Target, a DUF6471 domain-containing protein from a Gammaproteobacteria bacterium: MQTAQKSPPHYVHDPKWATGVSRLIKAHMAATGITYADLSAKLKNLGTSQSPENLRVKINRGNFGAQLFVQLLIVMGKTEINLKELELIVDNVDL

Starting design, an 85-residue minibinder: MTMKERLEKMARKLKIAKASGSEIVQRAELYAIVDVLREVGEKQKGDPEVAKFLEDLYAGKAEYERTGSLDLAIRVIEERAAALQ

The two are predicted to dock like this:
């Protein structure tokens, strides 16, 4: 049996979900007072190198993978995620 | 979509966020709405009614930050929508 590593490059690039994830992360940043510089420093302690500028771009676009998503929540002090909150944010992104 | 219709939709979304009972949903929705309306209003900064609306909108955001209540922000947006054609 052959494992296909050449899966199509068609990722889910749904602007609705990217916007929703962006708004979720920014809401947590605002609630905790954590800046992009703070995030960068805290991620470095986890072994992840991301400049504040890169984080700002990625977070504003919602363009990052699951590993970084989890790390961002952890460094903002979140011990759990409520998927119903994210889903509601996503459902209402069109302003 | 007209600005009136857009504001009415934004007010409805804030009411949905309020009904959710979630601080993170409420904050995400309010802050996104305020950011959009600030950007739109800055293009019309010479209009005193737009300037007043933006001041009232920021007062609604500050009230949310102080009390957790979206009610002032919702009212400001609804009143602006009612004033438009």

The site comprised two helical stretches of the target, R23 to A31 and E85 to N92, plus D94 and L95 at its C-terminus. The binder met it with its first two helices and the loop between them. All structures and binding outcomes here were computed, and none has been measured. Each candidate was compared with the working design, the best one up to that point.

## Candidate 1: M10I, I24K

Binder M10 rested on target L95, and binder I24 on target A27, H28 and E85. With M10I and I24K, the binder was predicted to bind far less readily, and no reliable pose emerged. Lysine may have brought charge into a spot suited to hydrocarbon, though the branched isoleucine at 10 could also have hurt.

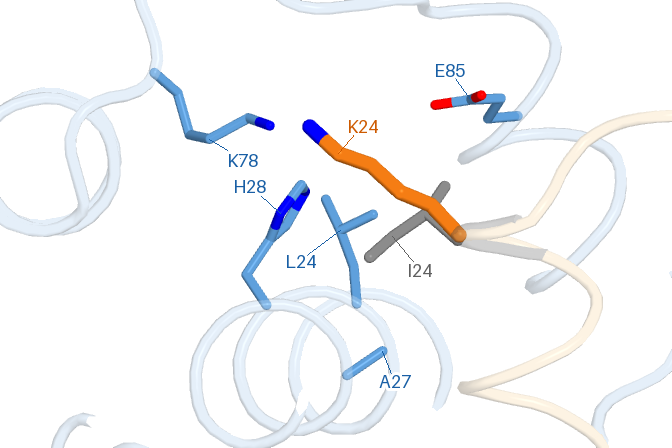
I24K laid onto the starting pose near target A27, H28 and E85, with the old side chain gray, the new one orange and target residues blue. In every panel, a dashed line is a polar contact in that particular model; a bond that most other predictions lack is treated as absent in the text.

## Candidate 2: M10K, S22N

Binder M10 lay against target L95, while loop residue S22 hydrogen-bonded to target E85. M10K and S22N were expected to lower affinity sharply. N22 kept the hydrogen bond and K10 formed a salt bridge with target D94, but binder R6, K10 and I33 no longer held target L95. The new ion pair probably could not repay that loss.

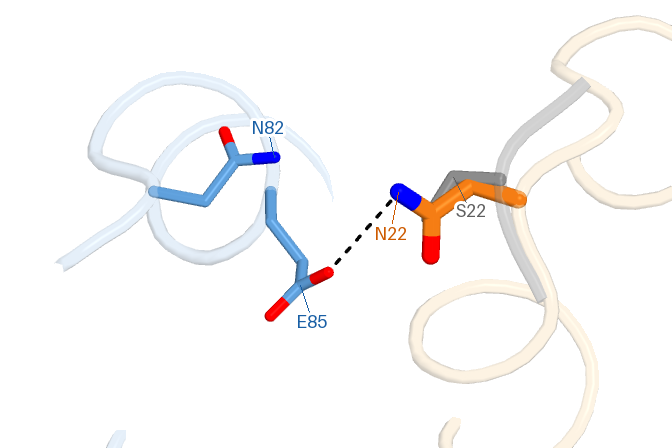
S22N beside target N82 and E85.

## Candidate 3: I16M, A28E

Binder I16 touched target L88, and binder A28 sat against target R23 and I89. What I16M and A28E produced was much weaker predicted binding, with no dependable placement. Glutamate might seem a natural partner for arginine, but it probably lacked room and would have pressed a charge against I89.

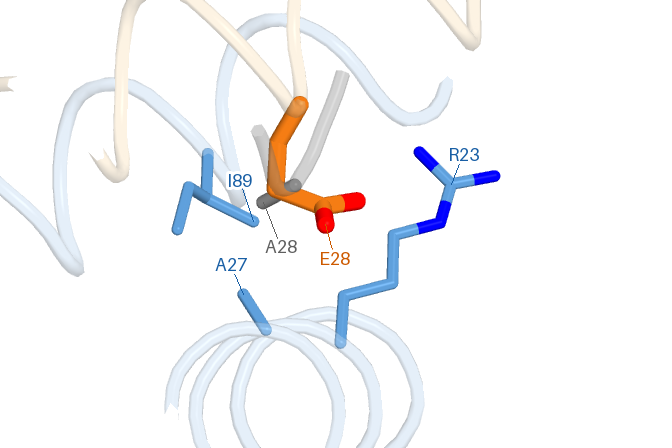
A28E with target R23, A27 and I89.

## Candidate 4: E29K, A32V

Binder E29 only grazed target N92 and L95, while binder A32 met target R23. Carrying E29K and A32V, the binder was modelled as binding much less readily. It found no convincing pose, so crowding by valine and the charge reversal both remained possible causes.

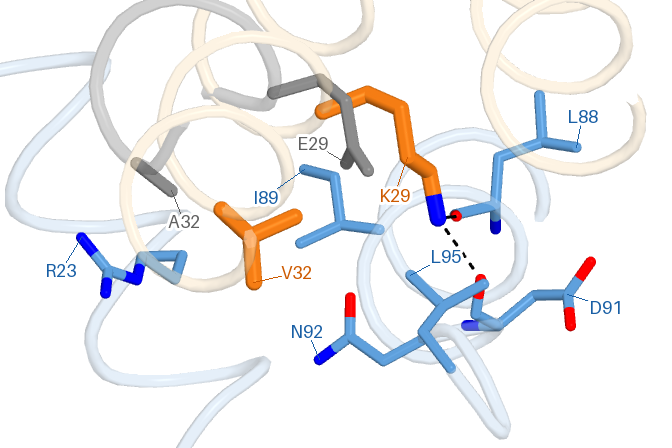
E29K and A32V among target R23, N92 and L95.

## Candidate 5: S22N, I24W

Binder S22 and I24 both contacted target E85, with I24 also reaching target A27 and H28. S22N and I24W were expected to cut affinity heavily. The complex could not be modelled with confidence. Since N22 had been compatible with a pose in candidate 2, the bulky tryptophan was the likelier obstacle.

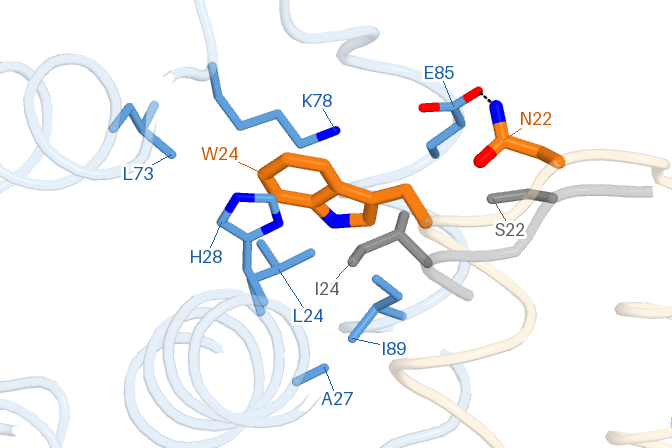
I24W and S22N near target A27, H28 and E85.

## Candidate 6: I24F, A28E

Binder I24 and A28, a helical turn apart, covered target A27, H28 and E85, and target R23 and I89, respectively. I24F with A28E gave far weaker predicted binding and no trustworthy pose. Enlarging both side chains plausibly held the helix away from the target.

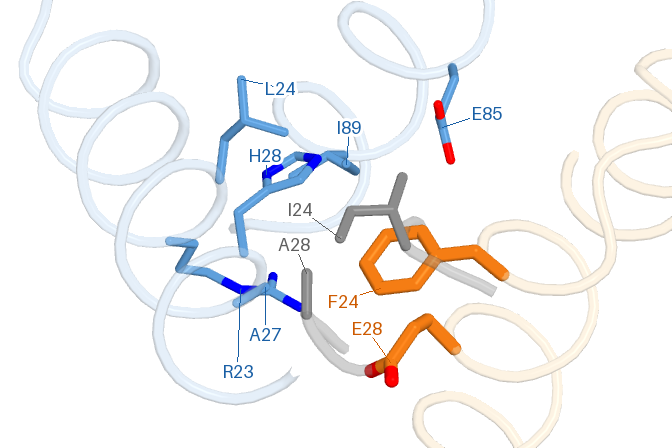
I24F and A28E facing target R23, A27, H28, E85 and I89.

## Candidate 7: E23L, A28L

Binder E23 brushed target A31, and binder A28 nestled against target R23 and I89. With E23L and A28L, the binder was predicted to bind far less readily, again without a settled pose. Leucine is uncharged, so this suggested that size mattered at 28, although E23L may have contributed.

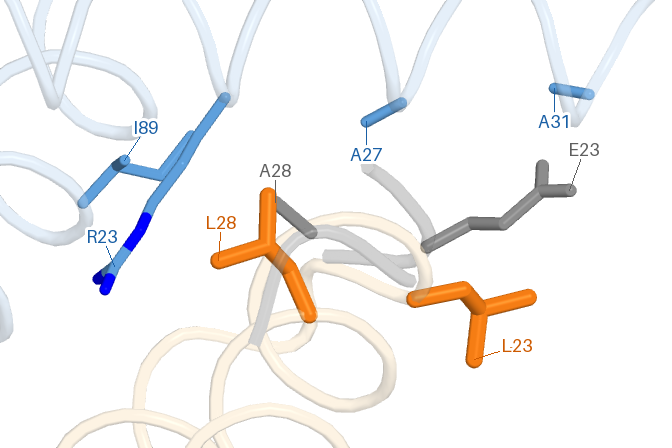
A28L and E23L near target R23, A27, A31 and I89.

## Candidate 8: I16M, A32I

Binder I16 leaned on target L88, and binder A32 on target R23. I16M and A32I were expected to reduce affinity greatly, and no credible complex formed. Isoleucine, like valine, branches close to the backbone and may have crowded R23. The methionine's share could not be separated.

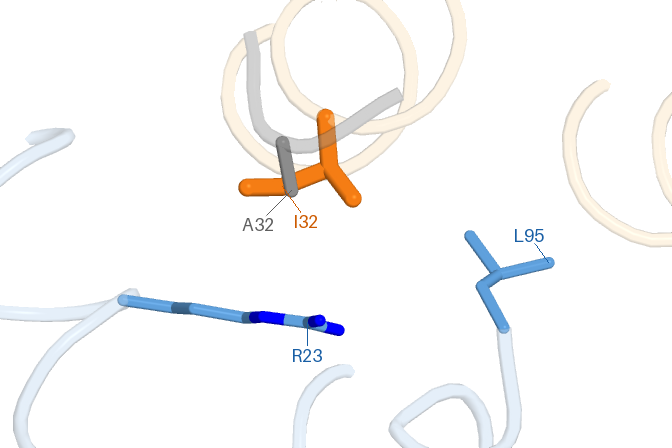
A32I with target R23 and L95.

## Candidate 9: K13E, A32V

Binder K13 hydrogen-bonded to the backbone of target N92 and D94, while binder A32 touched target R23. K13E plus A32V yielded much weaker computed binding, with the pose left uncertain. Glutamate cannot donate lysine's hydrogen bonds and might repel the acidic target tail, but A32V was already suspect.

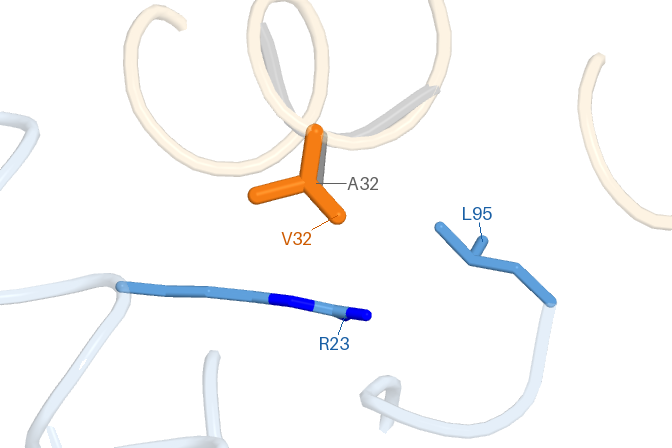
A32V laid onto the starting pose, beside target R23 and L95.

## Candidate 10: I16S, A32G

Binder I16 and A32 supplied nonpolar contacts to target L88 and R23, respectively. Carrying I16S and A32G, the binder was predicted to bind much less readily. S16 merely skimmed target N92, G32 hardly reached R23, and binder R6 lost its hydrogen bond to target L95. Shrinking both residues probably left gaps, and glycine may also have loosened the helix.

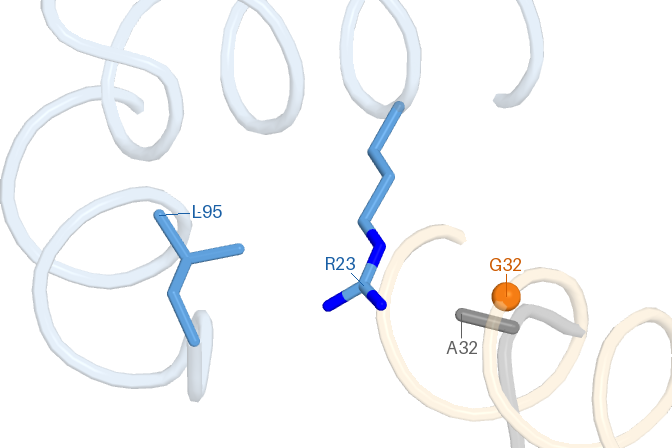
A32G near target R23 and L95.

## Candidate 11: I24V, A32S

Binder I24 spanned target A27, H28 and E85, and binder A32 abutted target R23. I24V and A32S were expected to lower affinity. V24 no longer reached A27. S32 gained a hydrogen bond to R23, but binder K13 moved near that like charge, and binder R6, K9 and M10 lost contacts with the target tail. Those losses apparently outweighed the new bond, and the starting sequence remained the working design.

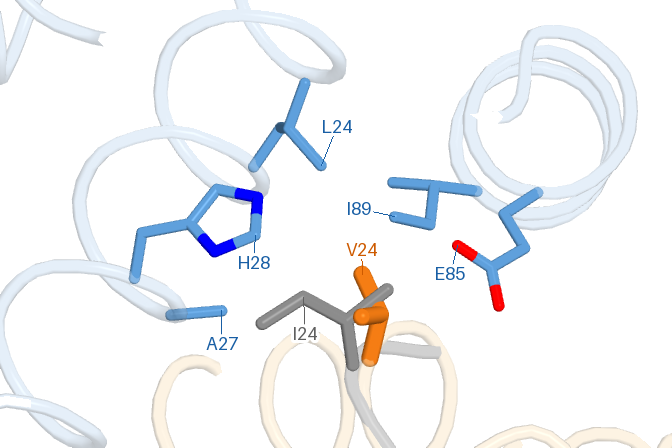
I24V with target L24, A27, H28, E85 and I89.

## Candidate 12: S22H, D35E

Binder S22 hydrogen-bonded to target E85, whereas binder D35 had no lasting target contact. What S22H and D35E produced was tighter predicted binding, and this became the working design. H22 kept the bond to E85, and E35 still made no stable contact, so the contacts did not explain the gain. Glutamate generally suits a helix better than aspartate, which may have helped.

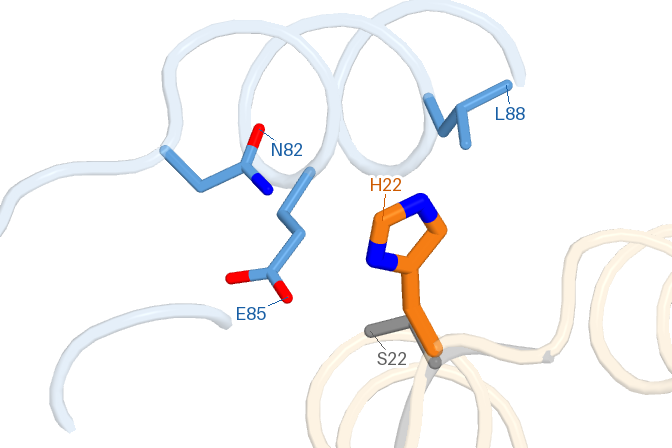
S22H beside target N82, E85 and L88.

## Candidate 13: H22S, V40L

Binder H22 donated a hydrogen bond to target E85, and binder V40 lay off the interface. With H22S and V40L, the binder was predicted to bind about as before, so the working design stood. S22 took over the bond, L40 stayed clear of the target, and binder I24 lost a contact with target L24. Serine and histidine seemed interchangeable, hinting that D35E had mattered in candidate 12.

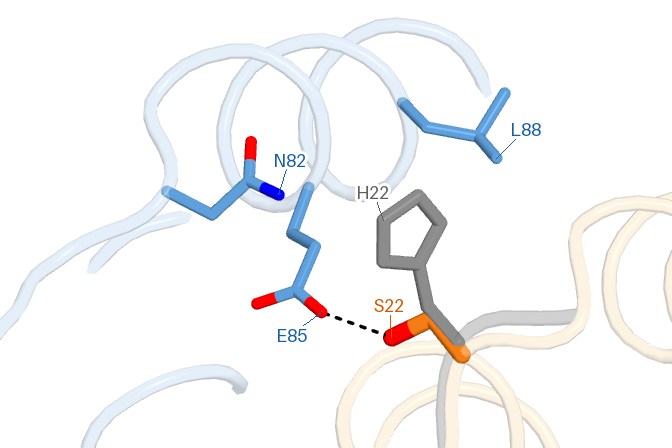
H22S with target N82, E85 and L88.

## Candidate 14: E29D, I33V

Binder E29 sat at the fringe of target N92 and L95, and binder I33 pressed on L95. E29D and I33V were expected to leave affinity essentially intact, and neither was kept. D29 hydrogen-bonded to N92, while V33 still reached L95. A smaller nonpolar residue seemed adequate at 33, and the added polar contact brought no evident net benefit.

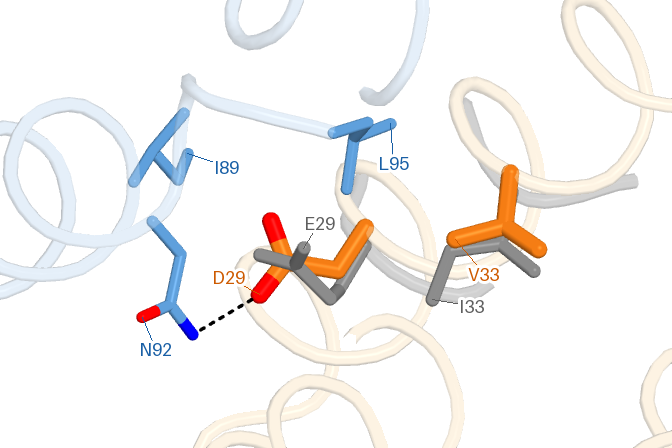
E29D and I33V near target I89, N92 and L95.

## Candidate 15: K13N, A32S

Binder K13 bonded to the backbone of target N92 and D94, and binder A32 lay against target R23. K13N with A32S gave far weaker predicted binding. The pose shifted, N13 scarcely reached D94, and binder R6 and K9 let go of target L95. Binder E29 gained a salt bridge with R23, which S32 still touched. Asparagine was probably too short to secure the tail.

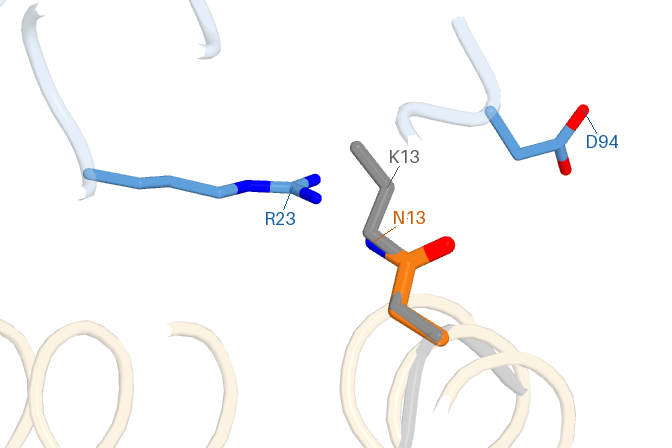
K13N near target R23 and D94, with the old binder laid onto the new pose.

## Candidate 16: H22F, V36A

Binder H22 hydrogen-bonded to target E85, and binder V36 contacted target L95. Carrying H22F and V36A, the binder was modelled as binding less readily. F22 lay across target K84, E85 and L88 but could not hydrogen-bond, and A36 fell short of L95. Contacts around the tail rearranged, with binder R6 releasing L95 and binder K9 losing its salt bridge to target D94. Either substitution could have been responsible.

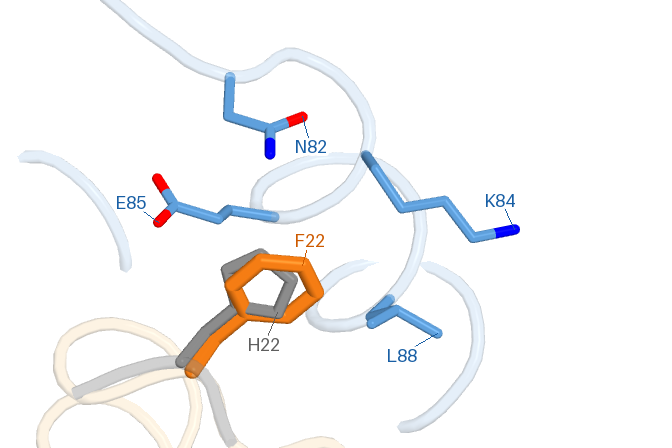
H22F among target N82, K84, E85 and L88.

## Candidate 17: H22Q, Y31I

Binder H22 was bonded to target E85, and binder Y31 covered target A30. H22Q and Y31I were expected to lower affinity. Q22 touched E85 without a hydrogen bond, and I31 only grazed target K26, A27 and A30. A new salt bridge from binder E35 to K26 apparently did not compensate for the lost bond and aromatic contact.

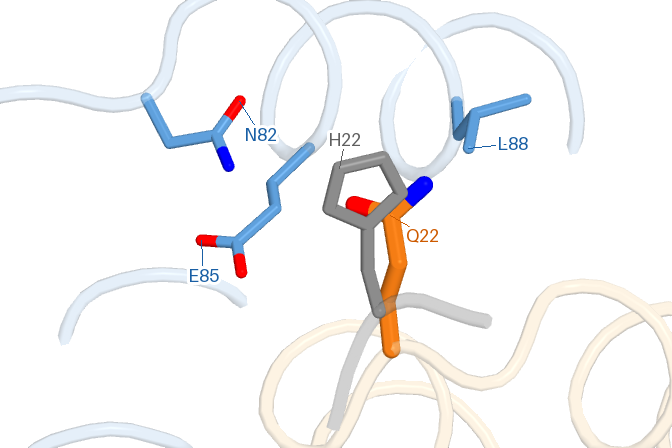
H22Q beside target N82, E85 and L88.

## Candidate 18: S20F, A32S

Binder S20 lightly touched target L88, and binder A32 met target R23. What S20F and A32S produced was much weaker predicted binding. F20 settled onto L88, S32 stayed on R23, and binder E35 paired with target K26. However, binder R6 lost target L95, and binder K13 lost its bond to target D94. R6 had released the L95 backbone in every A32S candidate, suggesting that serine subtly disturbed the fit.

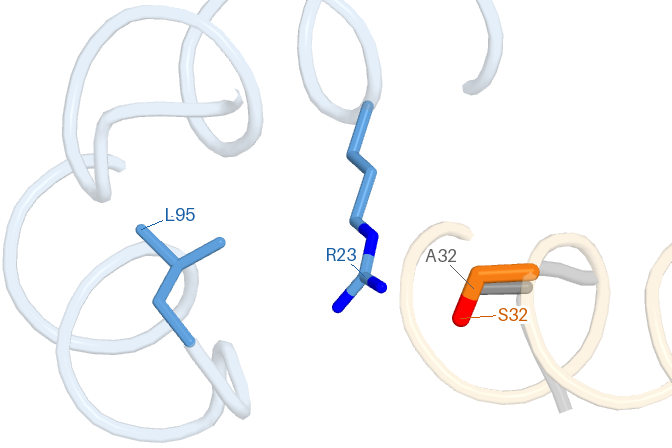
A32S with target R23 and L95.

## Candidate 19: H22S, E29I

Binder H22 hydrogen-bonded to target E85, while binder E29 skirted target N92 and L95. With H22S and E29I, the binder was predicted to bind more readily, and both were kept. S22 maintained the bond, and I29 only brushed N92. Binder I16 gained contact with target L88, binder K9 replaced K13 on the backbone of target D94, and K13 gained a bond to N92. Removing a negative charge near the acidic tail may have helped. H22S had looked neutral in candidate 13, which pointed toward E29I without isolating it.

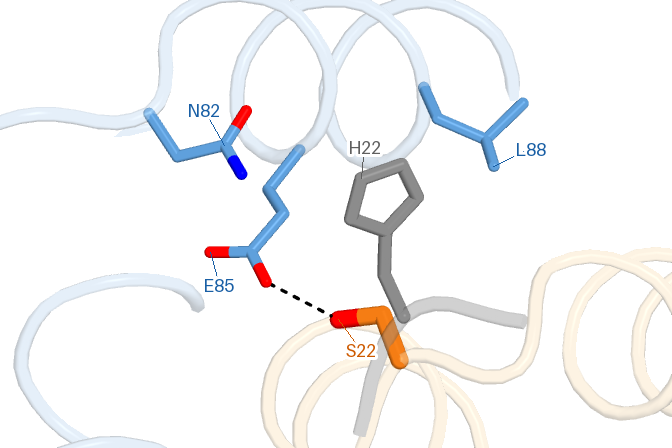
H22S near target N82, E85 and L88.

## The final design

Candidate 19 was the best overall: MTMKERLEKMARKLKIAKASGSEIVQRAILYAIVEVLREVGEKQKGDPEVAKFLEDLYAGKAEYERTGSLDLAIRVIEERAAALQ

With serine restored at 22, it differed from the start only by E29I and D35E. Its predicted binding was far better, and its interface was modelled with confidence, although neither new side chain made substantial target contact.

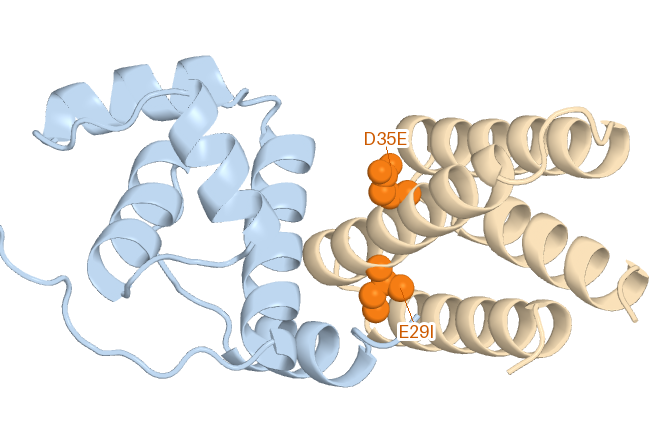
The whole final complex, with the target pale blue, the binder pale orange and the side chains at E29I and D35E as orange spheres.

## What this target wanted

Substitutions always came in pairs, so these preferences were inferred. The predictions favored a firm hold on the target's tail. Binder R6, K9 and K13 supplied long, positive hydrogen-bond donors for target N92, D94 and L95, while binder M10, I33 and V36 gave L95 a nonpolar surround. Valine also served at 33.

Along the target helices, the predictions favored alanine at binder 28 and 32, facing target R23, and isoleucine at 24, against target A27 and H28. Binder I16 and V25 provided aliphatic cover for target L88, and binder R27 and Y31 covered target A30. Binder 22 did best with serine or histidine, donating a hydrogen bond to target E85. At the margins, isoleucine at 29 and glutamate at 35 were favored.

The changes to avoid were added bulk or charge at binder 24 and 28, any of the tested replacements for alanine at 32, and shorter or acidic residues at 13. New salt bridges and hydrogen bonds did not rescue predicted binding when the hold on target L95 loosened.